User: The target is a type II toxin-antitoxin system VapC family toxin from Gaiella sp.

Target sequence: MIVVDTHAFLWWRDENRRLSRRAARAIETAGRVVLPTVCCYELATLERRRRIRLDRGVNAWIRAALAVQGVEPYPLTTEIAIEAGRIPDSFPGDPVDRIVYATAAVLRSKLVTCDQRITDHDPGRVIW

Starting antibody Fv, numbered sequentially along each chain: VH: DVQLQESGPSLVKPSQTLSLTCSVTGDSIFFYAWSWIRKFPGNRLEYMGYVIRAGYTYYNPSLKSRISITRDTSKNQYYLDLNSVTTEDTATYYCANYRRTYWGQGTLVTVSA VL: DIVLTQSPATLSVTPGNSVSLSCRASQSVDRYLHWYQQKSHESPRLLIKYTDELASGIPSRFRGRGRGTRFRLSINSVETEDFGMYFCQQTNNEPRTFGGGTKLEIK

Modelled complex:
Amino acid sequence: MIVVDTHAFLWWRDENRRLSRRAARAIETAGRVVLPTVCCYELATLERRRRIRLDRGVNAWIRAALAVQGVEPYPLTTEIAIEAGRIPDSFPGDPVDRIVYATAAVLRSKLVTCDQRITDHDPGRVIW
Amino acid sequence: DVQLQESGPSLVKPSQTLSLTCSVTGDSIFFYAWSWIRKFPGNRLEYMGYVIRAGYTYYNPSLKSRISITRDTSKNQYYLDLNSVTTEDTATYYCANYRRTYWGQGTLVTVSA
Amino acid sequence: DIVLTQSPATLSVTPGNSVSLSCRASQSVDRYLHWYQQKSHESPRLLIKYTDELASGIPSRFRGRGRGTRFRLSINSVETEDFGMYFCQQTNNEPRTFGGGTKLEIK
Repeated sequence: MIVVDTHAFLWWRDENRRLSRRAARAIETAGRVVLPTVCCYELATLERRRRIRLDRGVNAWIRAALAVQGVEPYPLTTEIAIEAGRIPDSFPGDPVDRIVYATAAVLRSKLVTCDQRITDHDPGRVIW
Repeated sequence: DVQLQESGPSLVKPSQTLSLTCSVTGDSIFFYAWSWIRKFPGNRLEYMGYVIRAGYTYYNPSLKSRISITRDTSKNQYYLDLNSVTTEDTATYYCANYRRTYWGQGTLVTVSA
Repeated sequence: DIVLTQSPATLSVTPGNSVSLSCRASQSVDRYLHWYQQKSHESPRLLIKYTDELASGIPSRFRGRGRGTRFRLSINSVETEDFGMYFCQQTNNEPRTFGGGTKLEIK
């Protein structure tokens, strides 16, 4: 399995050329894509602020995306929340970034992200 | 300019697998999600499903146990396999991108003994 | 599944007159309703997306309106090239579904 961040998931779903070929191949090899449910909050926020455009309302878009075989949401568990909060202040990401990273760490999974700050923090976990 | 062309048998016997190919020119299939749509006699259209990047699929629940959509980026083709066909699967089959801006010409497949 | 009911099934019109085609959804599809034209021996062609947005290259005599469960396609001053089948499609819910079509024919 593999964990994706918000933009990787959006670009993967939405035919966006910004998703790298290496990221796409890693997703193919994993056979299972895990979307941290905090990314749903971020998608709704981005749509409300008009930072992204979706081909339907965000709720319907997420339902359709999760209907794809091998794609599943993963909740913010107590363990993940504690792990996200314990990441050192040297990690400059916002709370969503912390939760996404912590989800991958707790699941012992690679993380698909183009975020250089996450890459700098844990290069061995990031695929891009 | 993206162009799509369906190919495959025009006649399939009941209980067999219907296999179709969509050949794409003008761009790489890597960058798009690709779908199959069919039109029955009497003008009823059915959205069959799609394949996105890395080979992940969505199938119409009415077909989920019988349908497979796959792709081969090296050949720039994607495929439909429909198992255990009956005469009720007689239709014109179209390939199209997910956003429905590019369509193939359609290919009539008749299921008959 | 969301059922789309198109009416009338057939509409006869003299070129130059205007027509309106109906599509009703079994439950709300918000604005995520699209219209296609299919002429004889051709593949479907996207006319209108998201209720009222003309697809690229579509003449302004085509106009869509509606919301929720009730939608209409209007064609002002029908031209001979407009005869054929018209289908609505919803994309709010999976599986995406089509209406049964309206045949526009010469009177």

Expert: All structures and binding outcomes here are computer predictions rather than measurements.

User: Should I prioritize VH Y50R/VL N93V when choosing which binders to make?

Expert: No, predicted binding falls sharply. VH Y50 in CDR-H2 hydrogen-bonds to target R13 and rests against V68, while VL N93 only grazes target R63. The variant has no reliable pose. Arginine beside R13 may be repelled, though either mutation could be responsible.

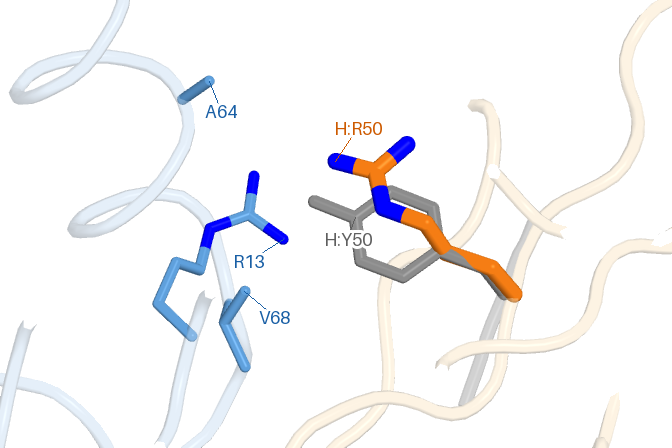
VH Y50R, overlaid on the earlier pose near target R13, A64 and V68, with the old side chain gray, the new orange and the target blue. The close-ups each come from a single predicted structure, whose polar contacts are dashed; some don't hold up in repeat predictions, and the text doesn't count them.

User: Could VH A54G/R99K weaken the interaction with the target?

Expert: Unlikely; it is predicted to strengthen it, and this becomes the working design. VH A54 lies against target I27 and E28, whereas glycine just brushes E28. In CDR-H3, lysine gives up VH R99's salt bridges to target D14 and E15. Lost contacts don't explain a gain, though glycine may let CDR-H2 settle more comfortably.

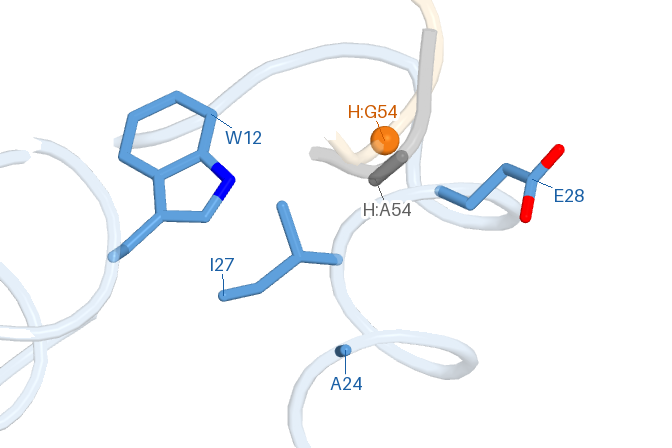
VH A54G beside target W12, A24, I27 and E28.

User: How does VH F30R/Y32F alter the way the binder recognises the target?

Expert: Predicted recognition worsens. In CDR-H1, VH F30 rests on target R21 and A24, but the arginine finds no stable partner. VH F32 keeps the tyrosine's contact with target E15 and adds a backbone hydrogen bond there, but lacks the hydroxyl to bond with R17. VH D27 and F31 also lose target R17, suggesting a shifted loop.

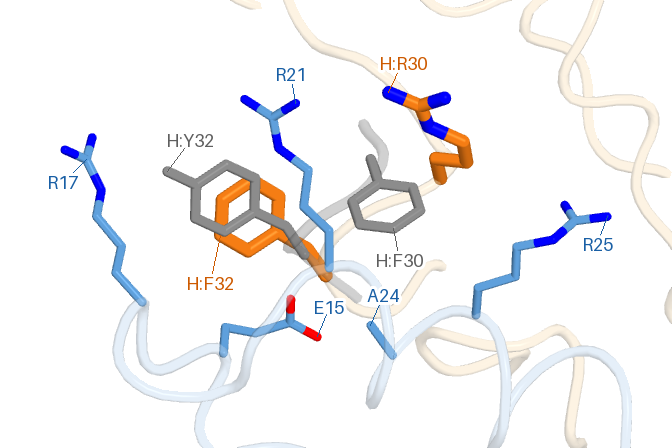
VH F30R and Y32F near target E15, R17, R21 and A24.

User: Is VH I52N/VL Y32E worth prioritizing?

Expert: No, modelled binding drops steeply. VH I52 sits against target W12, and VL Y32 covers target D55, R56 and G57, hydrogen-bonding to the G57 backbone. No dependable pose emerges for the variant. Asparagine offers W12 less nonpolar surface, and glutamate brings negative charge near D55, so both could hurt.

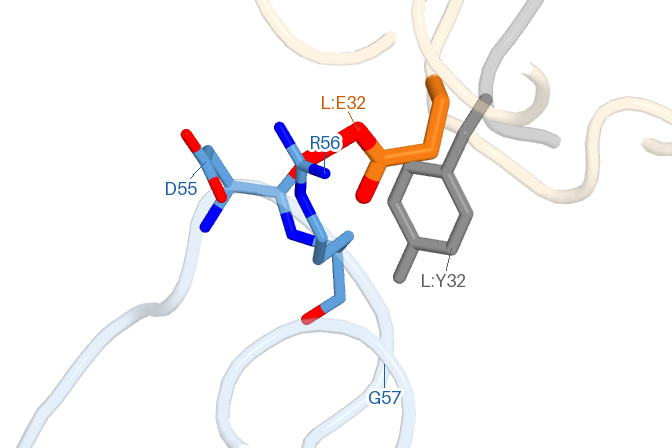
VL Y32E beside target D55, R56 and G57.

User: Could VH F30R/Y59W weaken the interaction?

Expert: Unlikely; the prediction is stronger binding, and both mutations join the working design. This time VH R30 trades the phenylalanine's contacts with target R21 and A24 for a salt bridge to E28. VH W59 lies against target Q69, as the tyrosine does. The new charge pair plausibly helps, but F30R fails to form it alongside Y32F, so it seems to depend on context.

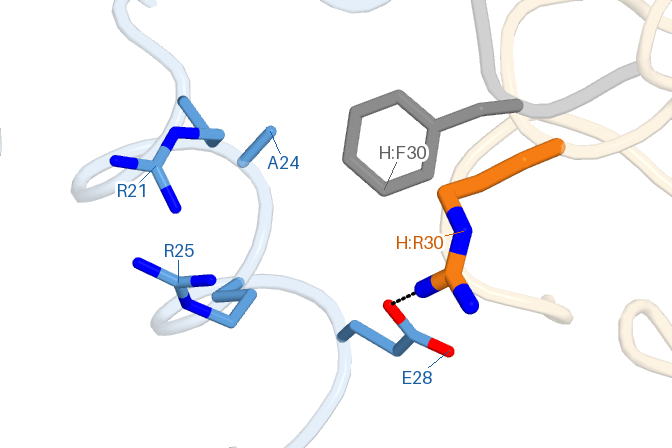
VH F30R among target R21, A24, R25 and E28.

User: What does VH A33L/Y56G do to recognition?

Expert: Predicted recognition gets much worse. VH Y56 nestles among target W12, I27, G31, V33 and G70 and hydrogen-bonds to the backbone of I27, G31 and R32. VH A33 bonds through its backbone to target E15. The variant cannot be placed with confidence. Glycine removes an apparent anchor, and leucine may add crowding near E15.

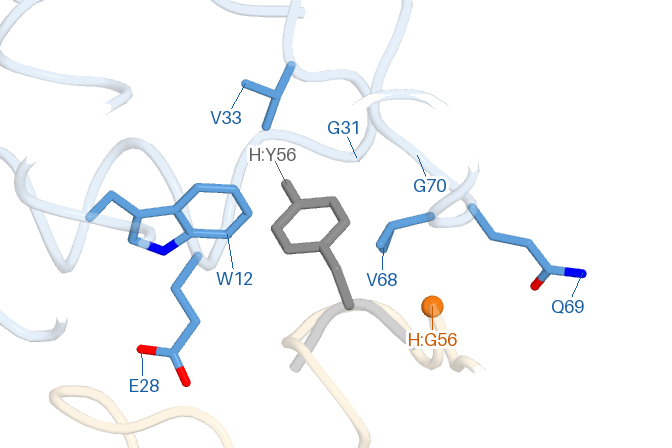
VH Y56G with target W12, G31, V33 and G70.

User: Should I prioritize VH I29V/VL R31K?

Expert: Yes, predicted binding rises, and this is the new working design. VH position 29 has no lasting target contact as either residue. VL R31 sits near the like-charged target R53, while lysine stays clear. VH F31 also gains contact with target E15, and VH Y50 with V68. Reduced repulsion or a subtle loop adjustment could account for the gain.

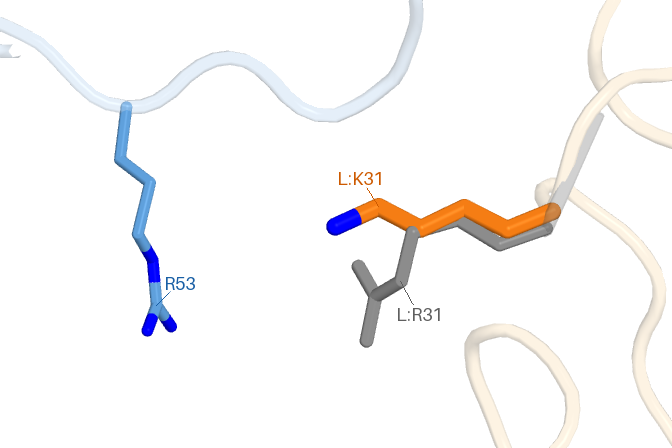
VL R31K near target R53.

User: Could VH R53Q/VL E53Y weaken the interaction?

Expert: Yes, it is predicted to weaken it. At VH 53, glutamine keeps the arginine's backbone hydrogen bond and contact with target W12. VL 53 stays off the target either way. Apart from VH F31 losing target E15, the contacts explain little, though losing a positive charge near that glutamate may matter.

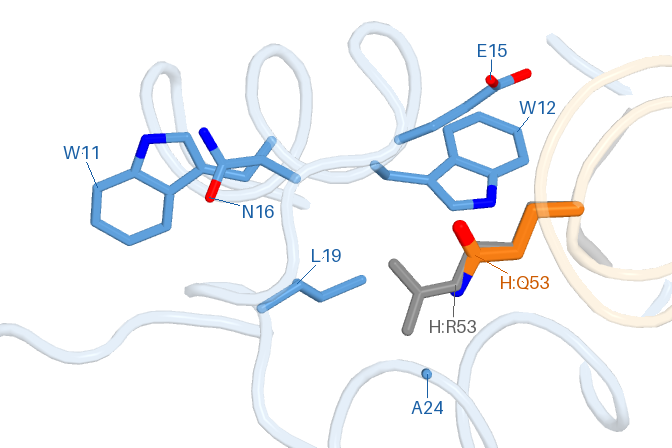
VH R53Q near target W11, W12, E15 and N16.

User: How does VH F31L/A33Y alter recognition?

Expert: It worsens greatly in the prediction. VH F31 lies against target E15 and R17, whereas leucine only skims E15. VH Y33 retains the alanine's backbone bond to target E15, presses against R13 and E15, and adds hydrogen bonds to R13. Those additions don't explain the decline; the ring may be too bulky here.

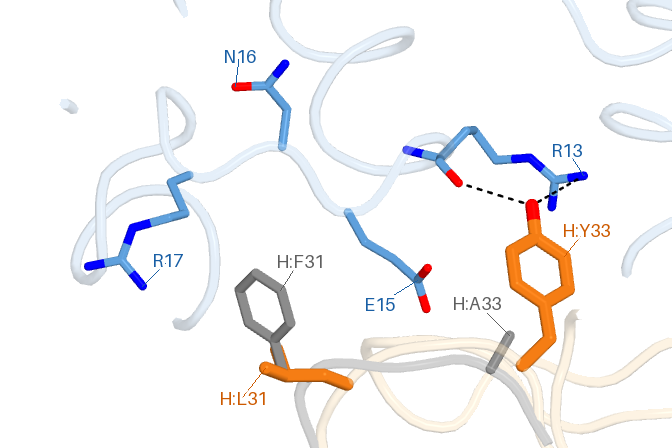
VH F31L and A33Y beside target R13, E15 and R17.

User: Should VH F31Y/I52E be a priority?

Expert: No, expected binding falls a long way. In the working design, VH F31 meets target E15 and R17, and VH I52 fits against W12, R13 and V68. The variant yields no trustworthy pose. Glutamate could in principle pair with R13, but burying it beside W12 and V68 is probably costly. Both polar replacements of VH I52 fare badly, though neither is tested alone.

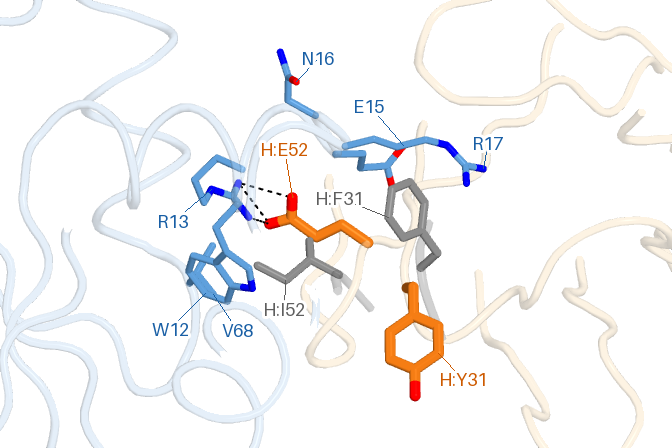
VH F31Y and I52E with target W12, R13, E15, R17 and V68.

User: Could VH F31S/K99I weaken the interaction?

Expert: Yes, the predicted weakening is large. Serine loses VH F31's contact with target R17 and hardly reaches E15. VH K99 only brushes target E15, and isoleucine has no consistent contact. Even a loosely held positive charge may be useful near this acidic residue, but the two effects can't be separated.

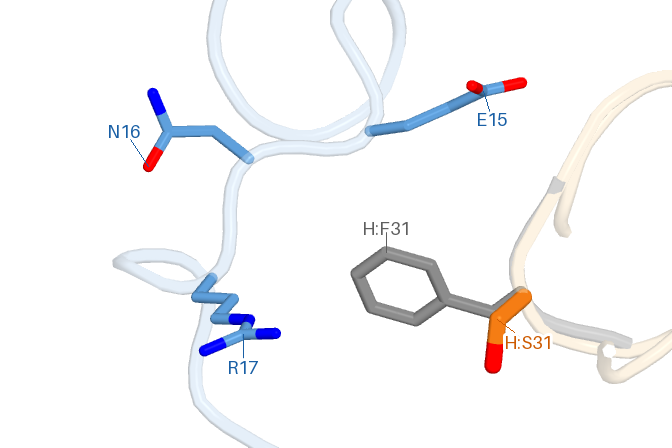
VH F31S near target E15, N16 and R17.

User: How does VH F31L/W59Y affect recognition?

Expert: Predicted recognition is essentially unchanged, and the working design stays. VH L31 again gives up target R17 and only grazes E15, while VH Y59 rests on Q69 just as tryptophan does. Unless their effects cancel, both swaps are tolerated. That points to A33Y as the trouble in VH F31L/A33Y, and to F30R as the likelier help in VH F30R/Y59W.

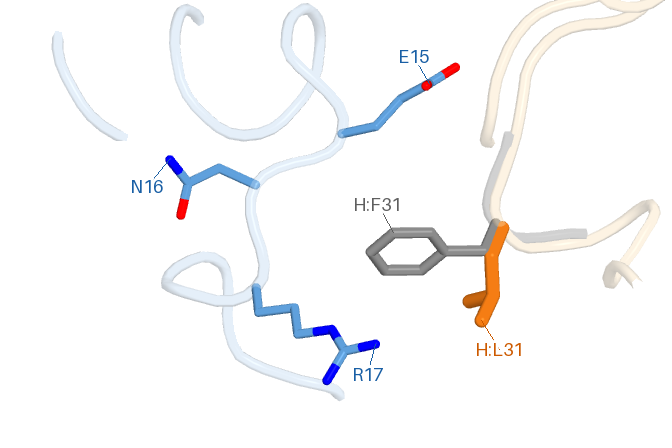
VH F31L near target E15, N16 and R17.

User: Should I prioritize VH Y32Q/G54E?

Expert: No, predicted binding falls heavily. Glutamine loses VH Y32's contact with target E15. VH G54 lightly touches target W12 and E28, and glutamate there puts a like charge beside E28. The salt bridge from VH R30 to target E28 and the backbone bond from VH R53 to W12 both disappear, consistent with repulsion or crowding.

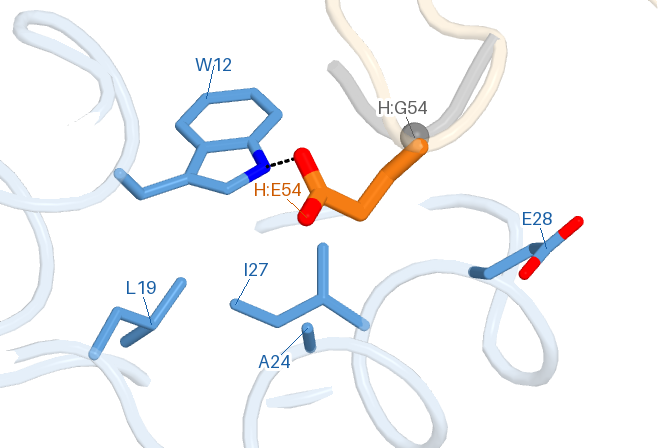
VH G54E among target W12, A24, I27 and E28.

User: Could VH G54S/VL E94D weaken the interaction?

Expert: Yes, it is expected to weaken it severely. VL E94 in CDR-L3 forms a salt bridge with target R56 and touches A64, while VH G54 sits close to target W12 and E28. The variant's pose is too uncertain to read. Aspartate keeps the charge but may fall short of R56, and serine may crowd a spot that seems to favor glycine.

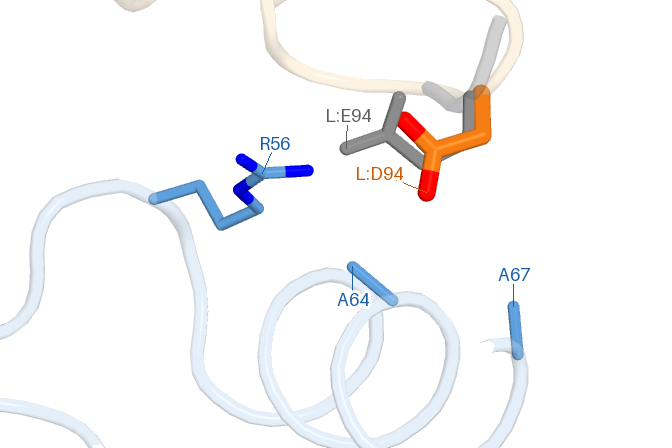
VL E94D overlaid on the earlier pose, near target R56, A64 and A67.

User: How does VH F31G/Y32T change recognition?

Expert: Modelled recognition worsens. Glycine loses VH F31's contact with target R17 and scarcely meets E15. Threonine replaces VH Y32's ring contact with a hydrogen bond to target E15. That bond apparently doesn't make up for removing two neighboring aromatic rings.

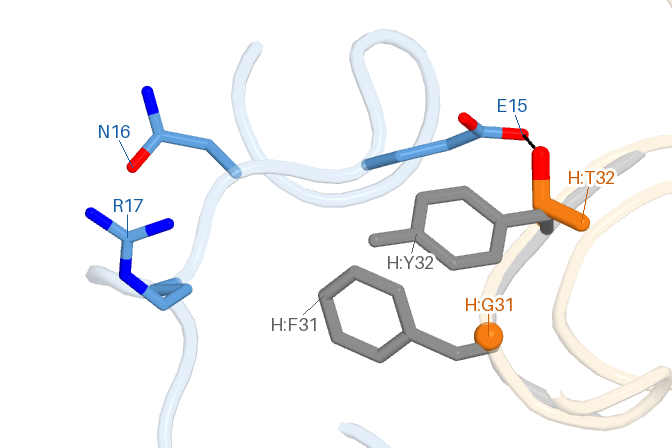
VH F31G and Y32T beside target E15, N16 and R17.

User: Is VH T57D/Y58F one to prioritize?

Expert: No, predicted binding drops sharply. VH T57 makes a backbone-to-backbone hydrogen bond with target Q69, and VH Y58 lies on A67 and V68. No convincing pose is found for the variant. Phenylalanine keeps the ring, so aspartate disturbing the backbone pairing is a reasonable guess, but the lost hydroxyl could also matter.

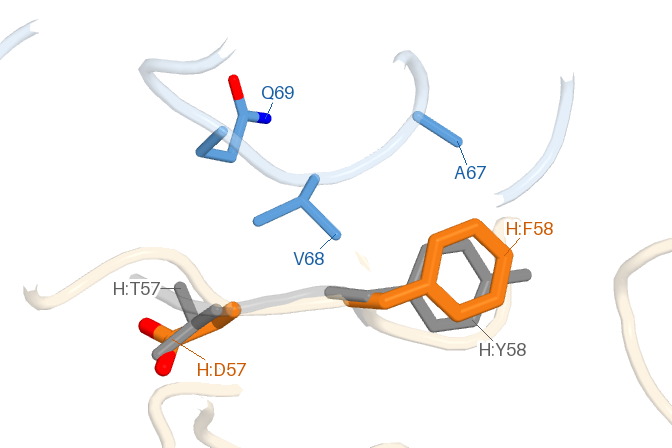
VH T57D and Y58F overlaid on the earlier pose, by target A67, V68 and Q69.

User: Could VH A33Y/Y58L weaken the interaction?

Expert: Yes, the prediction is far weaker binding. VH Y33 bonds to the target R13 backbone, but the alanine's backbone bond to E15 is gone. VH L58 keeps the tyrosine's contacts with target A67 and V68, yet VH Y50 and I52 both lose V68. Every variant that enlarges VH A33 does poorly, suggesting limited room, although each carries another mutation.

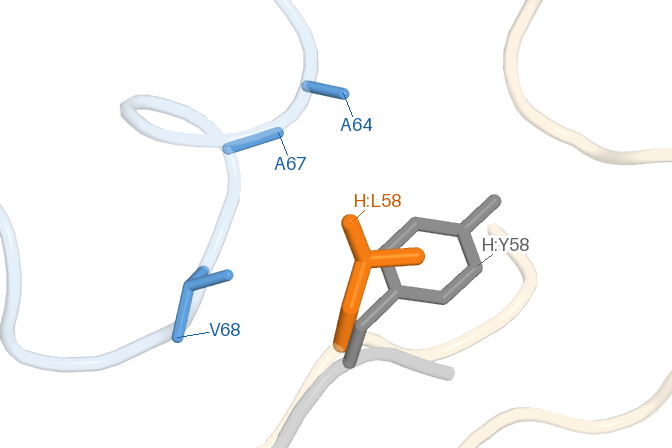
VH Y58L beside target A64, A67 and V68.

User: Which design comes out best overall?

Expert: The working design carrying VH I29V/F30R/A54G/Y59W/R99K and VL R31K. It is predicted to bind far better than the start, with a confidently modelled interface.

Its sequence: VH: DVQLQESGPSLVKPSQTLSLTCSVTGDSVRFYAWSWIRKFPGNRLEYMGYVIRGGYTYWNPSLKSRISITRDTSKNQYYLDLNSVTTEDTATYYCANYKRTYWGQGTLVTVSA VL: DIVLTQSPATLSVTPGNSVSLSCRASQSVDKYLHWYQQKSHESPRLLIKYTDELASGIPSRFRGRGRGTRFRLSINSVETEDFGMYFCQQTNNEPRTFGGGTKLEIK

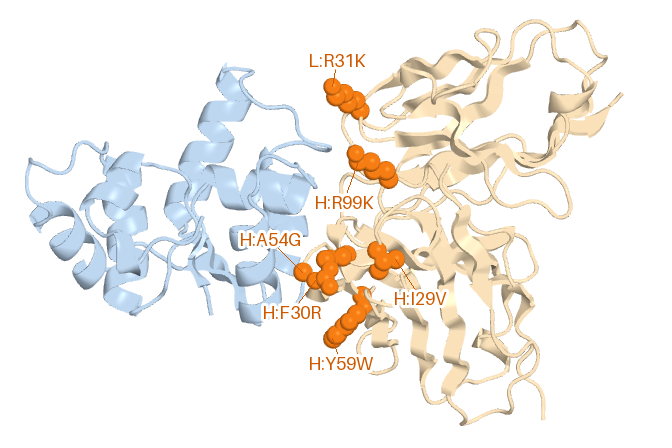
The whole final complex, with the target pale blue, the binder pale orange and the side chains that differ from the start as orange spheres.

User: What does this target want from a binder?

Expert: The predictions favor a largely aromatic and nonpolar CDR-H2. VH Y56 supplies a ring and backbone-directed hydrogen bonds around target I27 and G31 to V33, and hydrophobic VH I52 meets W12, R13 and V68. VH Y50, T57 and Y58 follow target A67 to Q69, where VH 59 appears to accept tyrosine or tryptophan. VH R53 holds target W12.

They also favor small residues at VH 33 and 54, tyrosine at VH 32, and positive charge toward the target's acids: VH R30 and framework R71 pair with E28, and VH K99 sits near E15. Around target D55 to G57, they favor keeping VL Y32 and the full-length glutamate of VL E94, with VH Y98 and VL T91 hydrogen-bonding to R56.

They argue against bulk at VH 33, polar residues at VH 52, stripping the CDR-H1 rings, and like charges facing target R13, E28 or D55. Because the mutations come in pairs, these single-position preferences remain inferences.